Design review of a minibinder against a glutaredoxin domain

A proline, held between a cysteine and a phenylalanine at the start of a helix, marked the centre of the binding site on this target, a eukaryotic glutaredoxin domain-containing protein. The binder was a helical minibinder of 89 residues. All structures and changes in binding described here were computed, and none was measured.

Target sequence: MARATVLFSVLGTSAAFRGPALAHTRRAVVSASTTFSVEEAIKAKDVVVFSKSFCPFCAKTKSLFKSLEVDADIHELDQRDDGPDIQAELKELTGQSTVPNVFIKGQHLGGNDDTQKAHSSGKLAEMLA

Starting binder sequence: QSALEREARQARTFRNFKREHKKLMKEFKKELKAAPKKDKRKVIEKYAKKMFNLHMENIDELLGSKDAKGMKRLWDEFDDYVDRAHAAL

Predicted starting complex, target first:
Amino acid sequence: MARATVLFSVLGTSAAFRGPALAHTRRAVVSASTTFSVEEAIKAKDVVVFSKSFCPFCAKTKSLFKSLEVDADIHELDQRDDGPDIQAELKELTGQSTVPNVFIKGQHLGGNDDTQKAHSSGKLAEMLA
Amino acid sequence: QSALEREARQARTFRNFKREHKKLMKEFKKELKAAPKKDKRKVIEKYAKKMFNLHMENIDELLGSKDAKGMKRLWDEFDDYVDRAHAAL
């Protein structure tokens, strides 16, 4: 896809204005290169956590949901070949590139600090209701 | 016992933690640079384990302190470095 960037460096070319066809092709390629959809995963469970298995803050977030007996859907990005692609998509969707990255009923909550604060304030329970 | 004593202990813990984190980062960068490409993944795994253990040893004391955000920033810096190192393999 660096070659598509090179095309944009040529000002006024008609290739820069073939957006619908290029966007359609880009979506198809992205879908074919990942079998995983972040947006579908976020909708599939009440609690979705994007994580890395060696991250201590991810460990704290997972421990919280376990202590609450909440069935959290955990995606360990360091254990997937498409992990970097998922992380990039998460940054595009939420502005957050770091883990843990937590979603409650399809709504972006944030990282471990945000999750711990939401729990202690009662906000997490409200989001799960 | 007192809030001031707890804050002082947490500050000492964070200072020691920062020193050990910086030490591990320097060792990691040096060892990674020196390693042949075929061995770089093992070096990354070695230091991910060491860094995880350092953070876990301190996270319960520091997570509720004023230094919790500083601890997270240091982890994110390490994690970002690991991501870049993997991308270069």

That proline, P56, formed a largely nonpolar patch with target F54, C55 and F57. The binder covered it with A48, F52, H55, M56 and I59 from helix 2, and M71, K72 and W75 from helix 3. At the edges, binder D60 made a salt bridge with target K60, binder D79 and D83 paired with target K52, and binder D76 lay against target T98. Each variant was made from and compared with the reference, the best design up to that point.

1. W75F, in helix 3, was predicted to be very harmful. The tryptophan had spanned target F54, C55, P56 and F57, whereas the variant could not be placed reliably on the target. Phenylalanine offers a smaller ring, but without trustworthy new contacts the cause remained unclear. The starting design stayed the reference.

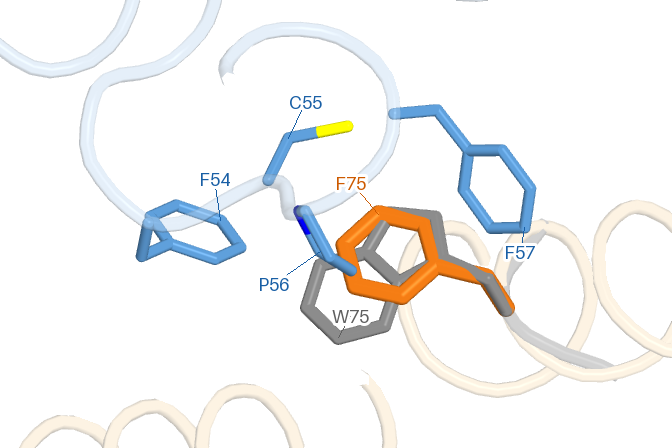
W75F laid onto the earlier pose, with the old side chain gray, the new one orange, and target F54, C55, P56 and F57 blue. Here and below, any dashes link polar atoms that lie close in one sampled model; the text goes by what most predictions agree on, which may be fewer bonds.

2. The K72Q variant was expected to be a weaker binder and was set aside. Both lysine and glutamine rested against target F57 from helix 3, so that contact did not account for the difference. The length or positive charge of lysine may have suited the position better.

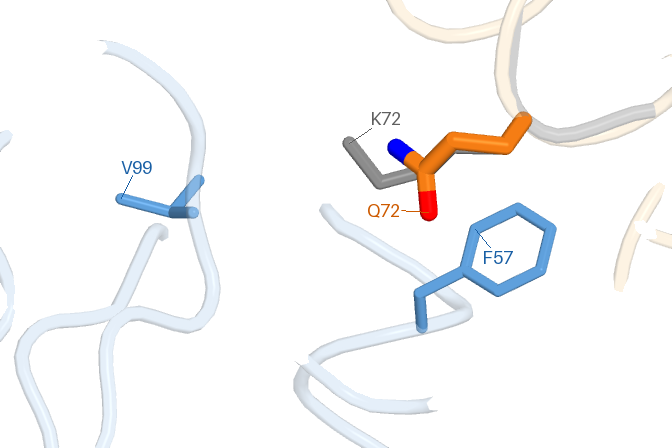
K72Q beside target F57 and V99, with the old binder laid onto the new pose.

3. Q1E was predicted to be helpful, and this variant became the reference. The residue sat in the loop at the binder's N terminus and had no lasting contact with the target as either glutamine or glutamate. The added negative charge might have favored the start of the neighboring helix, but the interface offered no direct explanation.

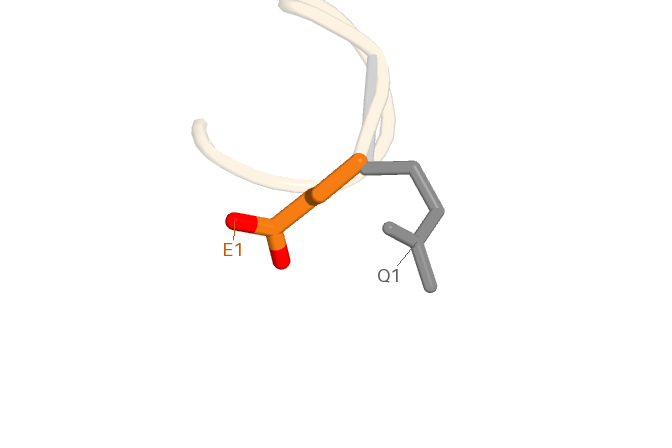
Q1E, with the old binder laid onto the new pose and no target residue near enough to draw.

4. N53Y, in helix 2, was predicted to make no real difference and was not kept. Neither side chain engaged the target steadily. Elsewhere, binder D76, which only grazed target T98 in the reference, settled against it, while binder F52 and M56 lost contact with target A59.

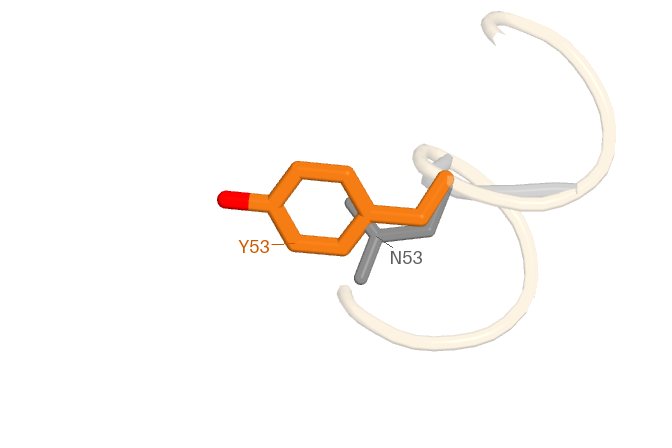
N53Y, with the old binder laid onto the new pose and no target residue in range.

5. The H86L variant was expected to bind about as well as the reference, which stood. The histidine, near the end of helix 3, had no steady partner on the target. Leucine just brushed target L7 in a shifted pose, probably burying too little surface to matter.

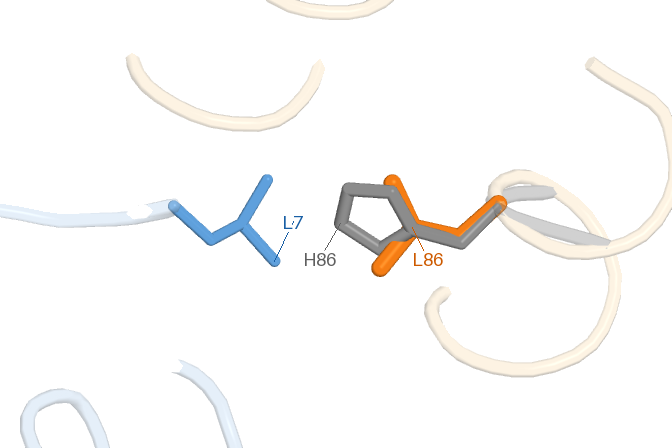
H86L shown with target L7.

6. L63A was predicted to be harmless but brought no gain, so leucine stayed. This helix 2 residue had leaned on target F57 and K60, and the short alanine held on to neither, while binder D76 gained contact with target T98. The leucine's packing therefore seemed dispensable.

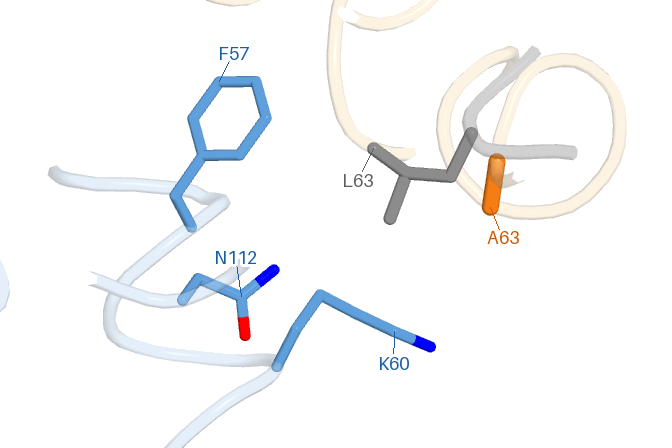
L63A with target F57, K60 and N112.

7. A87R left predicted binding essentially unchanged and was not adopted. At the far end of helix 3, alanine had made no consistent contact with the target, and even the long, positively charged arginine found none.

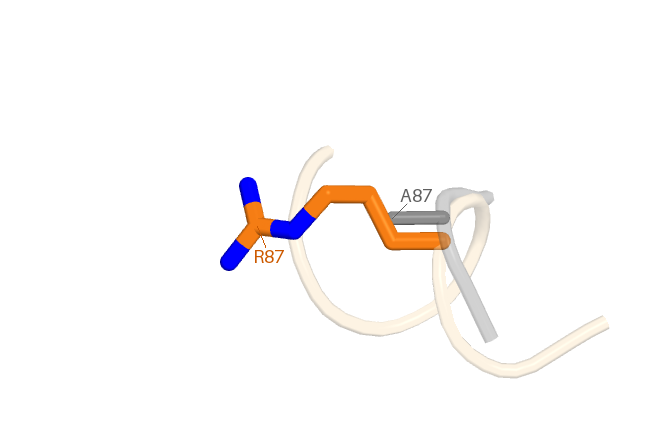
A87R, with no target residue close enough to be shown.

8. With E45D, the design was expected to be neither a stronger nor a weaker binder, and glutamate was retained. The mutation shortened an acidic helix 2 side chain by one carbon and preserved its charge. Neither version touched the target persistently, which fitted the lack of effect.

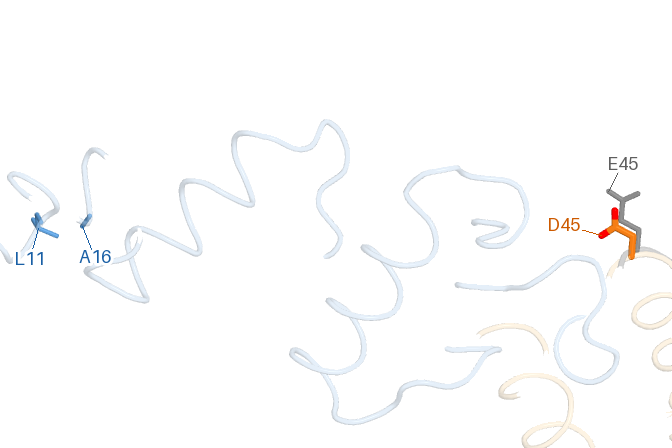
E45D with target L11 and A16.

9. D76S was predicted to be neutral and was not carried forward. Serine gave up the aspartate's marginal contact with target T98. The binder shifted, and its K72, one turn away on helix 3, formed a salt bridge with target D113. Either the aspartate contributed little or the new pairing made up for it.

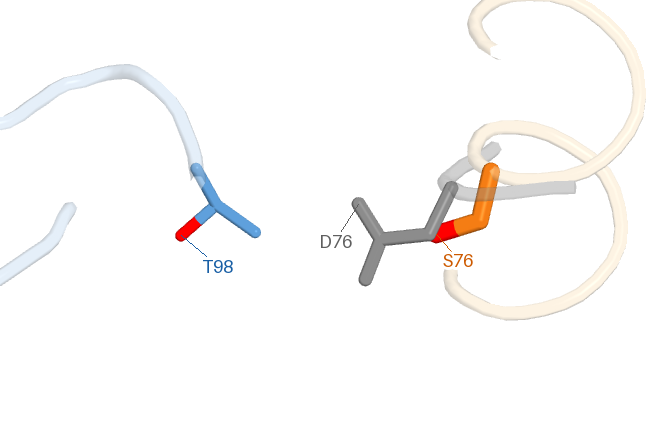
D76S next to target T98.

10. D83L was predicted to be harmful, and the reference was unchanged. The aspartate in helix 3 had formed a salt bridge with target K52, while leucine lay against target P84 instead. That nonpolar contact apparently did not compensate for depriving the lysine's amino group of a polar partner.

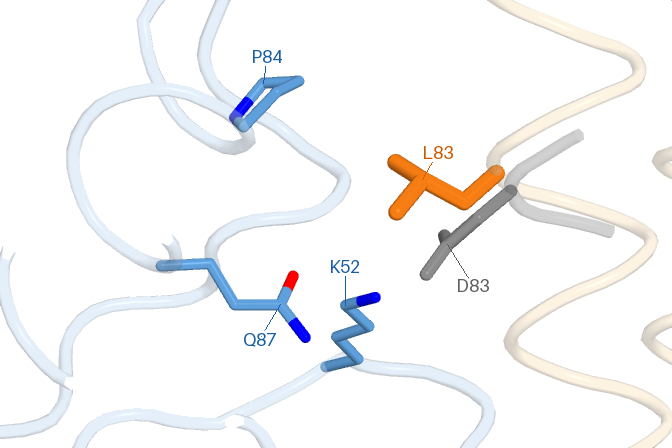
D83L among target K52, P84 and Q87.

11. The H55V variant was expected to match the reference and did not replace it. Histidine had contacted target P56 from helix 2, and valine reached both P56 and F57. As the pose moved, however, binder M56 parted from target A59 and binder L63 from target F57, so gains and losses may have cancelled.

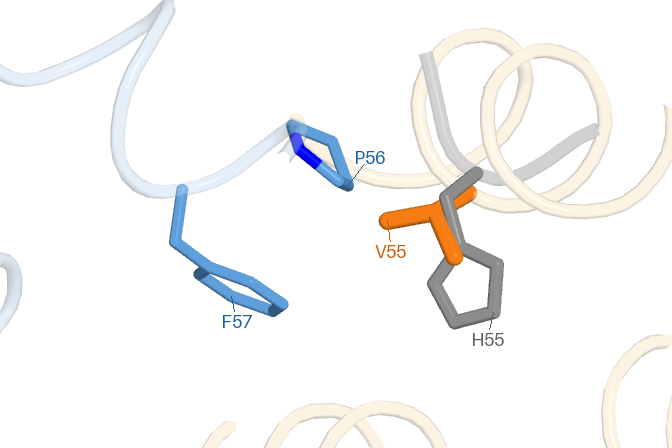
H55V with target P56 and F57.

12. A48Q, in helix 2, was predicted to be harmless, with no benefit, and alanine remained. Glutamine lay against target F54 just as alanine had, suggesting room for a longer, polar side chain. Binder D76 closed on target T98, and binder L63 lost touch with target F57.

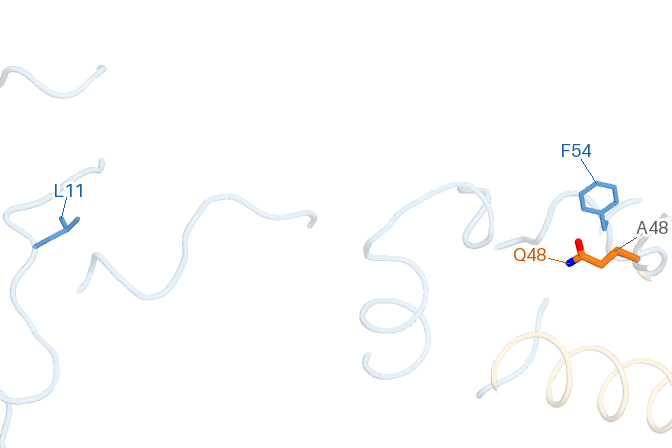
A48Q with target L11 and F54.

13. L63H had no appreciable predicted effect and was left out. Histidine abandoned the leucine's contacts with target F57 and K60 and only skimmed target Q116. Together with the alanine variant, this suggested that position 63 did not need a large hydrophobic side chain.

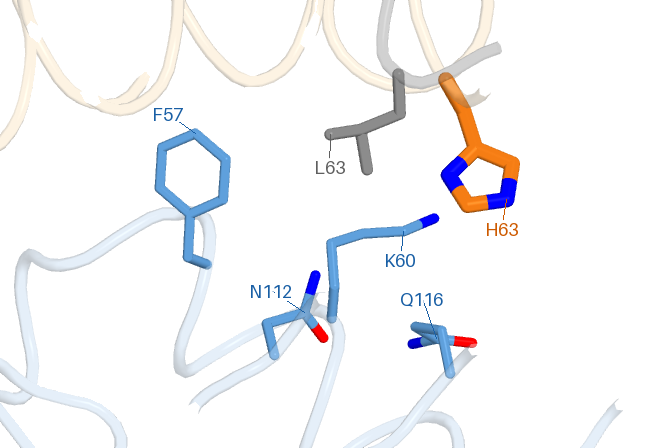
L63H with target F57, K60, N112 and Q116.

14. W75F, now made on the reference carrying Q1E, was predicted to be helpful, and the double mutant became the reference. Phenylalanine kept the tryptophan's contacts with target F54, C55, P56 and F57. In addition, binder D76 packed against target T98 and binder D79 against target F54, so the smaller ring may have let helix 3 sit closer. Yet the same mutation had fared very badly in variant 1, which differed only at the N terminus. The contacts did not explain that reversal, so the gain deserved some caution.

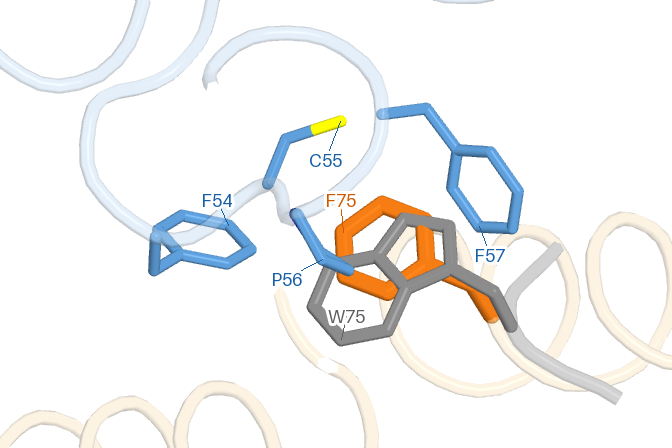
W75F against target F54, C55, P56 and F57.

15. D83N was predicted to be harmless, though no improvement, and aspartate was kept. Asparagine replaced the salt bridge to target K52 with a hydrogen bond. Set beside the leucine result, this implied that a polar partner for the lysine mattered more at this position than a full negative charge.

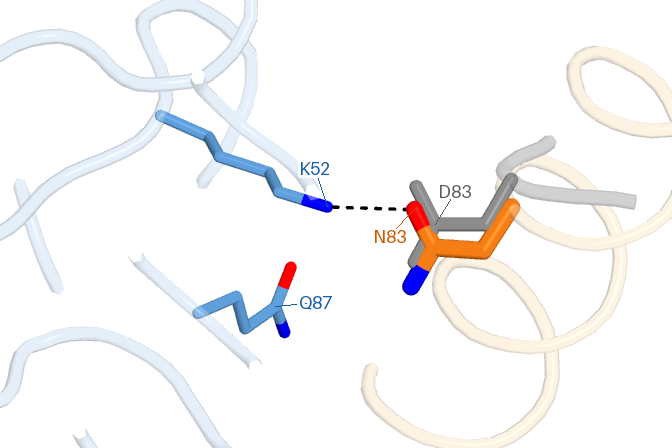
D83N with target K52 and Q87.

16. The F52L variant was expected to be a much weaker binder and was discarded. From helix 2, the phenylalanine had covered target F54, C55, P56 and A59, whereas leucine maintained no stable contact. The pose changed, and binder D76 and D79 came away from target T98 and F54, respectively. The broad, flat ring probably helped seat the whole binder in a way that a branched aliphatic chain could not.

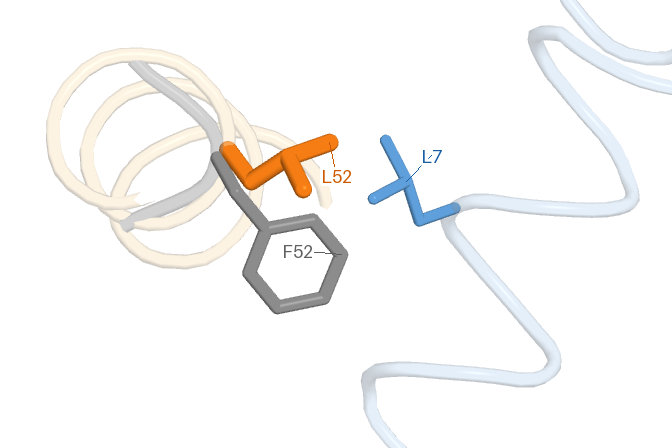
F52L with target L7, the old binder laid onto the new pose.

17. F75L was predicted to be severely harmful, so phenylalanine stayed. Its ring had lain across target F54, C55, P56 and F57, and with leucine no dependable complex emerged. Both aromatic residues had been able to cover this patch in at least one background, which hinted that a ring was needed here, although it did not guarantee a good result.

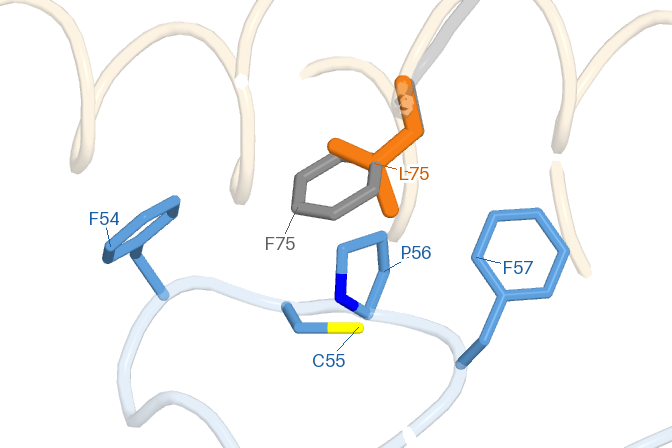
F75L laid onto the earlier pose, with target F54, C55, P56 and F57.

18. D79Y was expected to give a far weaker binder and was rejected. The helix 3 aspartate had touched target K52 and F54 and formed a salt bridge with the lysine. Tyrosine still met K52, but without the charge pairing. In the altered pose, binder F75 lost target F57, binder D76 lost target T98, and binder F78 lost target F54. Missing charge and added bulk were both plausible causes, and this variant did not separate them.

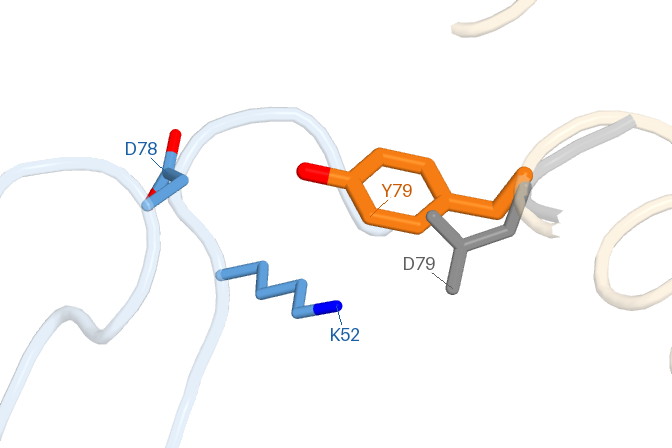
D79Y with target K52 and D78, the old binder laid onto the new pose.

19. M56H, in helix 2, was predicted to be harmful and was not taken up. Methionine had fitted against target P56 and A59, while histidine made only glancing contact with P56, and binder L63 separated from target K60. A flexible, nonpolar chain likely followed this surface better than a rigid, more polar ring.

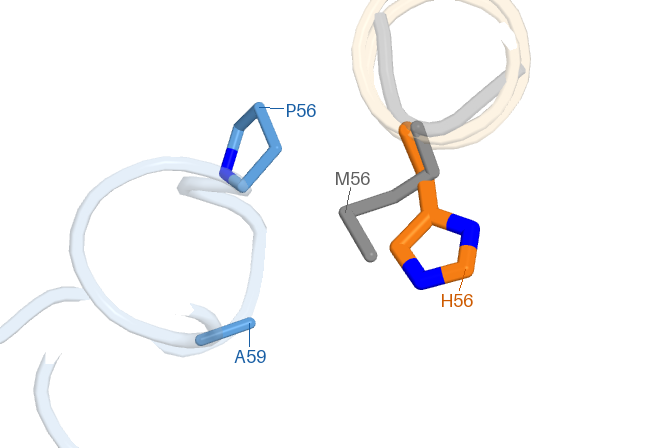
M56H beside target P56 and A59.

The best design overall was variant 14, carrying Q1E and W75F. It was expected to be a stronger binder than the starting design, and its interface was modelled with confidence.

Final binder sequence: ESALEREARQARTFRNFKREHKKLMKEFKKELKAAPKKDKRKVIEKYAKKMFNLHMENIDELLGSKDAKGMKRLFDEFDDYVDRAHAAL

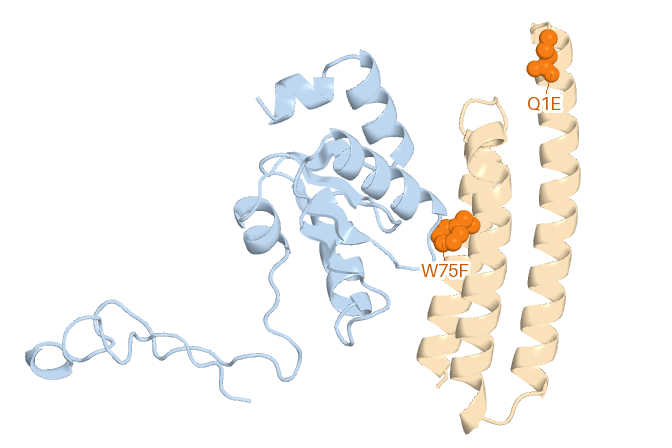
The final complex, with the target pale blue, the binder pale orange, and the side chains changed by Q1E and W75F as orange spheres.

The predictions favored two aromatic side chains, at binder positions 52 and 75, over the target patch running from F54 to F57. Leucine was very costly at either. Phenylalanine outdid tryptophan at 75 only alongside binder E1, whose own benefit had no explanation in the contacts. Methionine was preferred to histidine at binder position 56, facing target P56 and A59. Lysine was preferred to glutamine at 72, where in the final model it lay against target F57 and hydrogen bonded to the backbone of target V99.

Around target K52, the predictions favored small polar partners: aspartate at binder position 79, and aspartate or asparagine at 83. Binder positions 48, 55, 63 and 76 tolerated the substitutions tried, while I59, D60, M71 and F78 contacted the target but went untested. The changes to avoid, by these predictions, were removing either central ring, putting a polar ring in place of the methionine, and setting bulky or nonpolar side chains against target K52.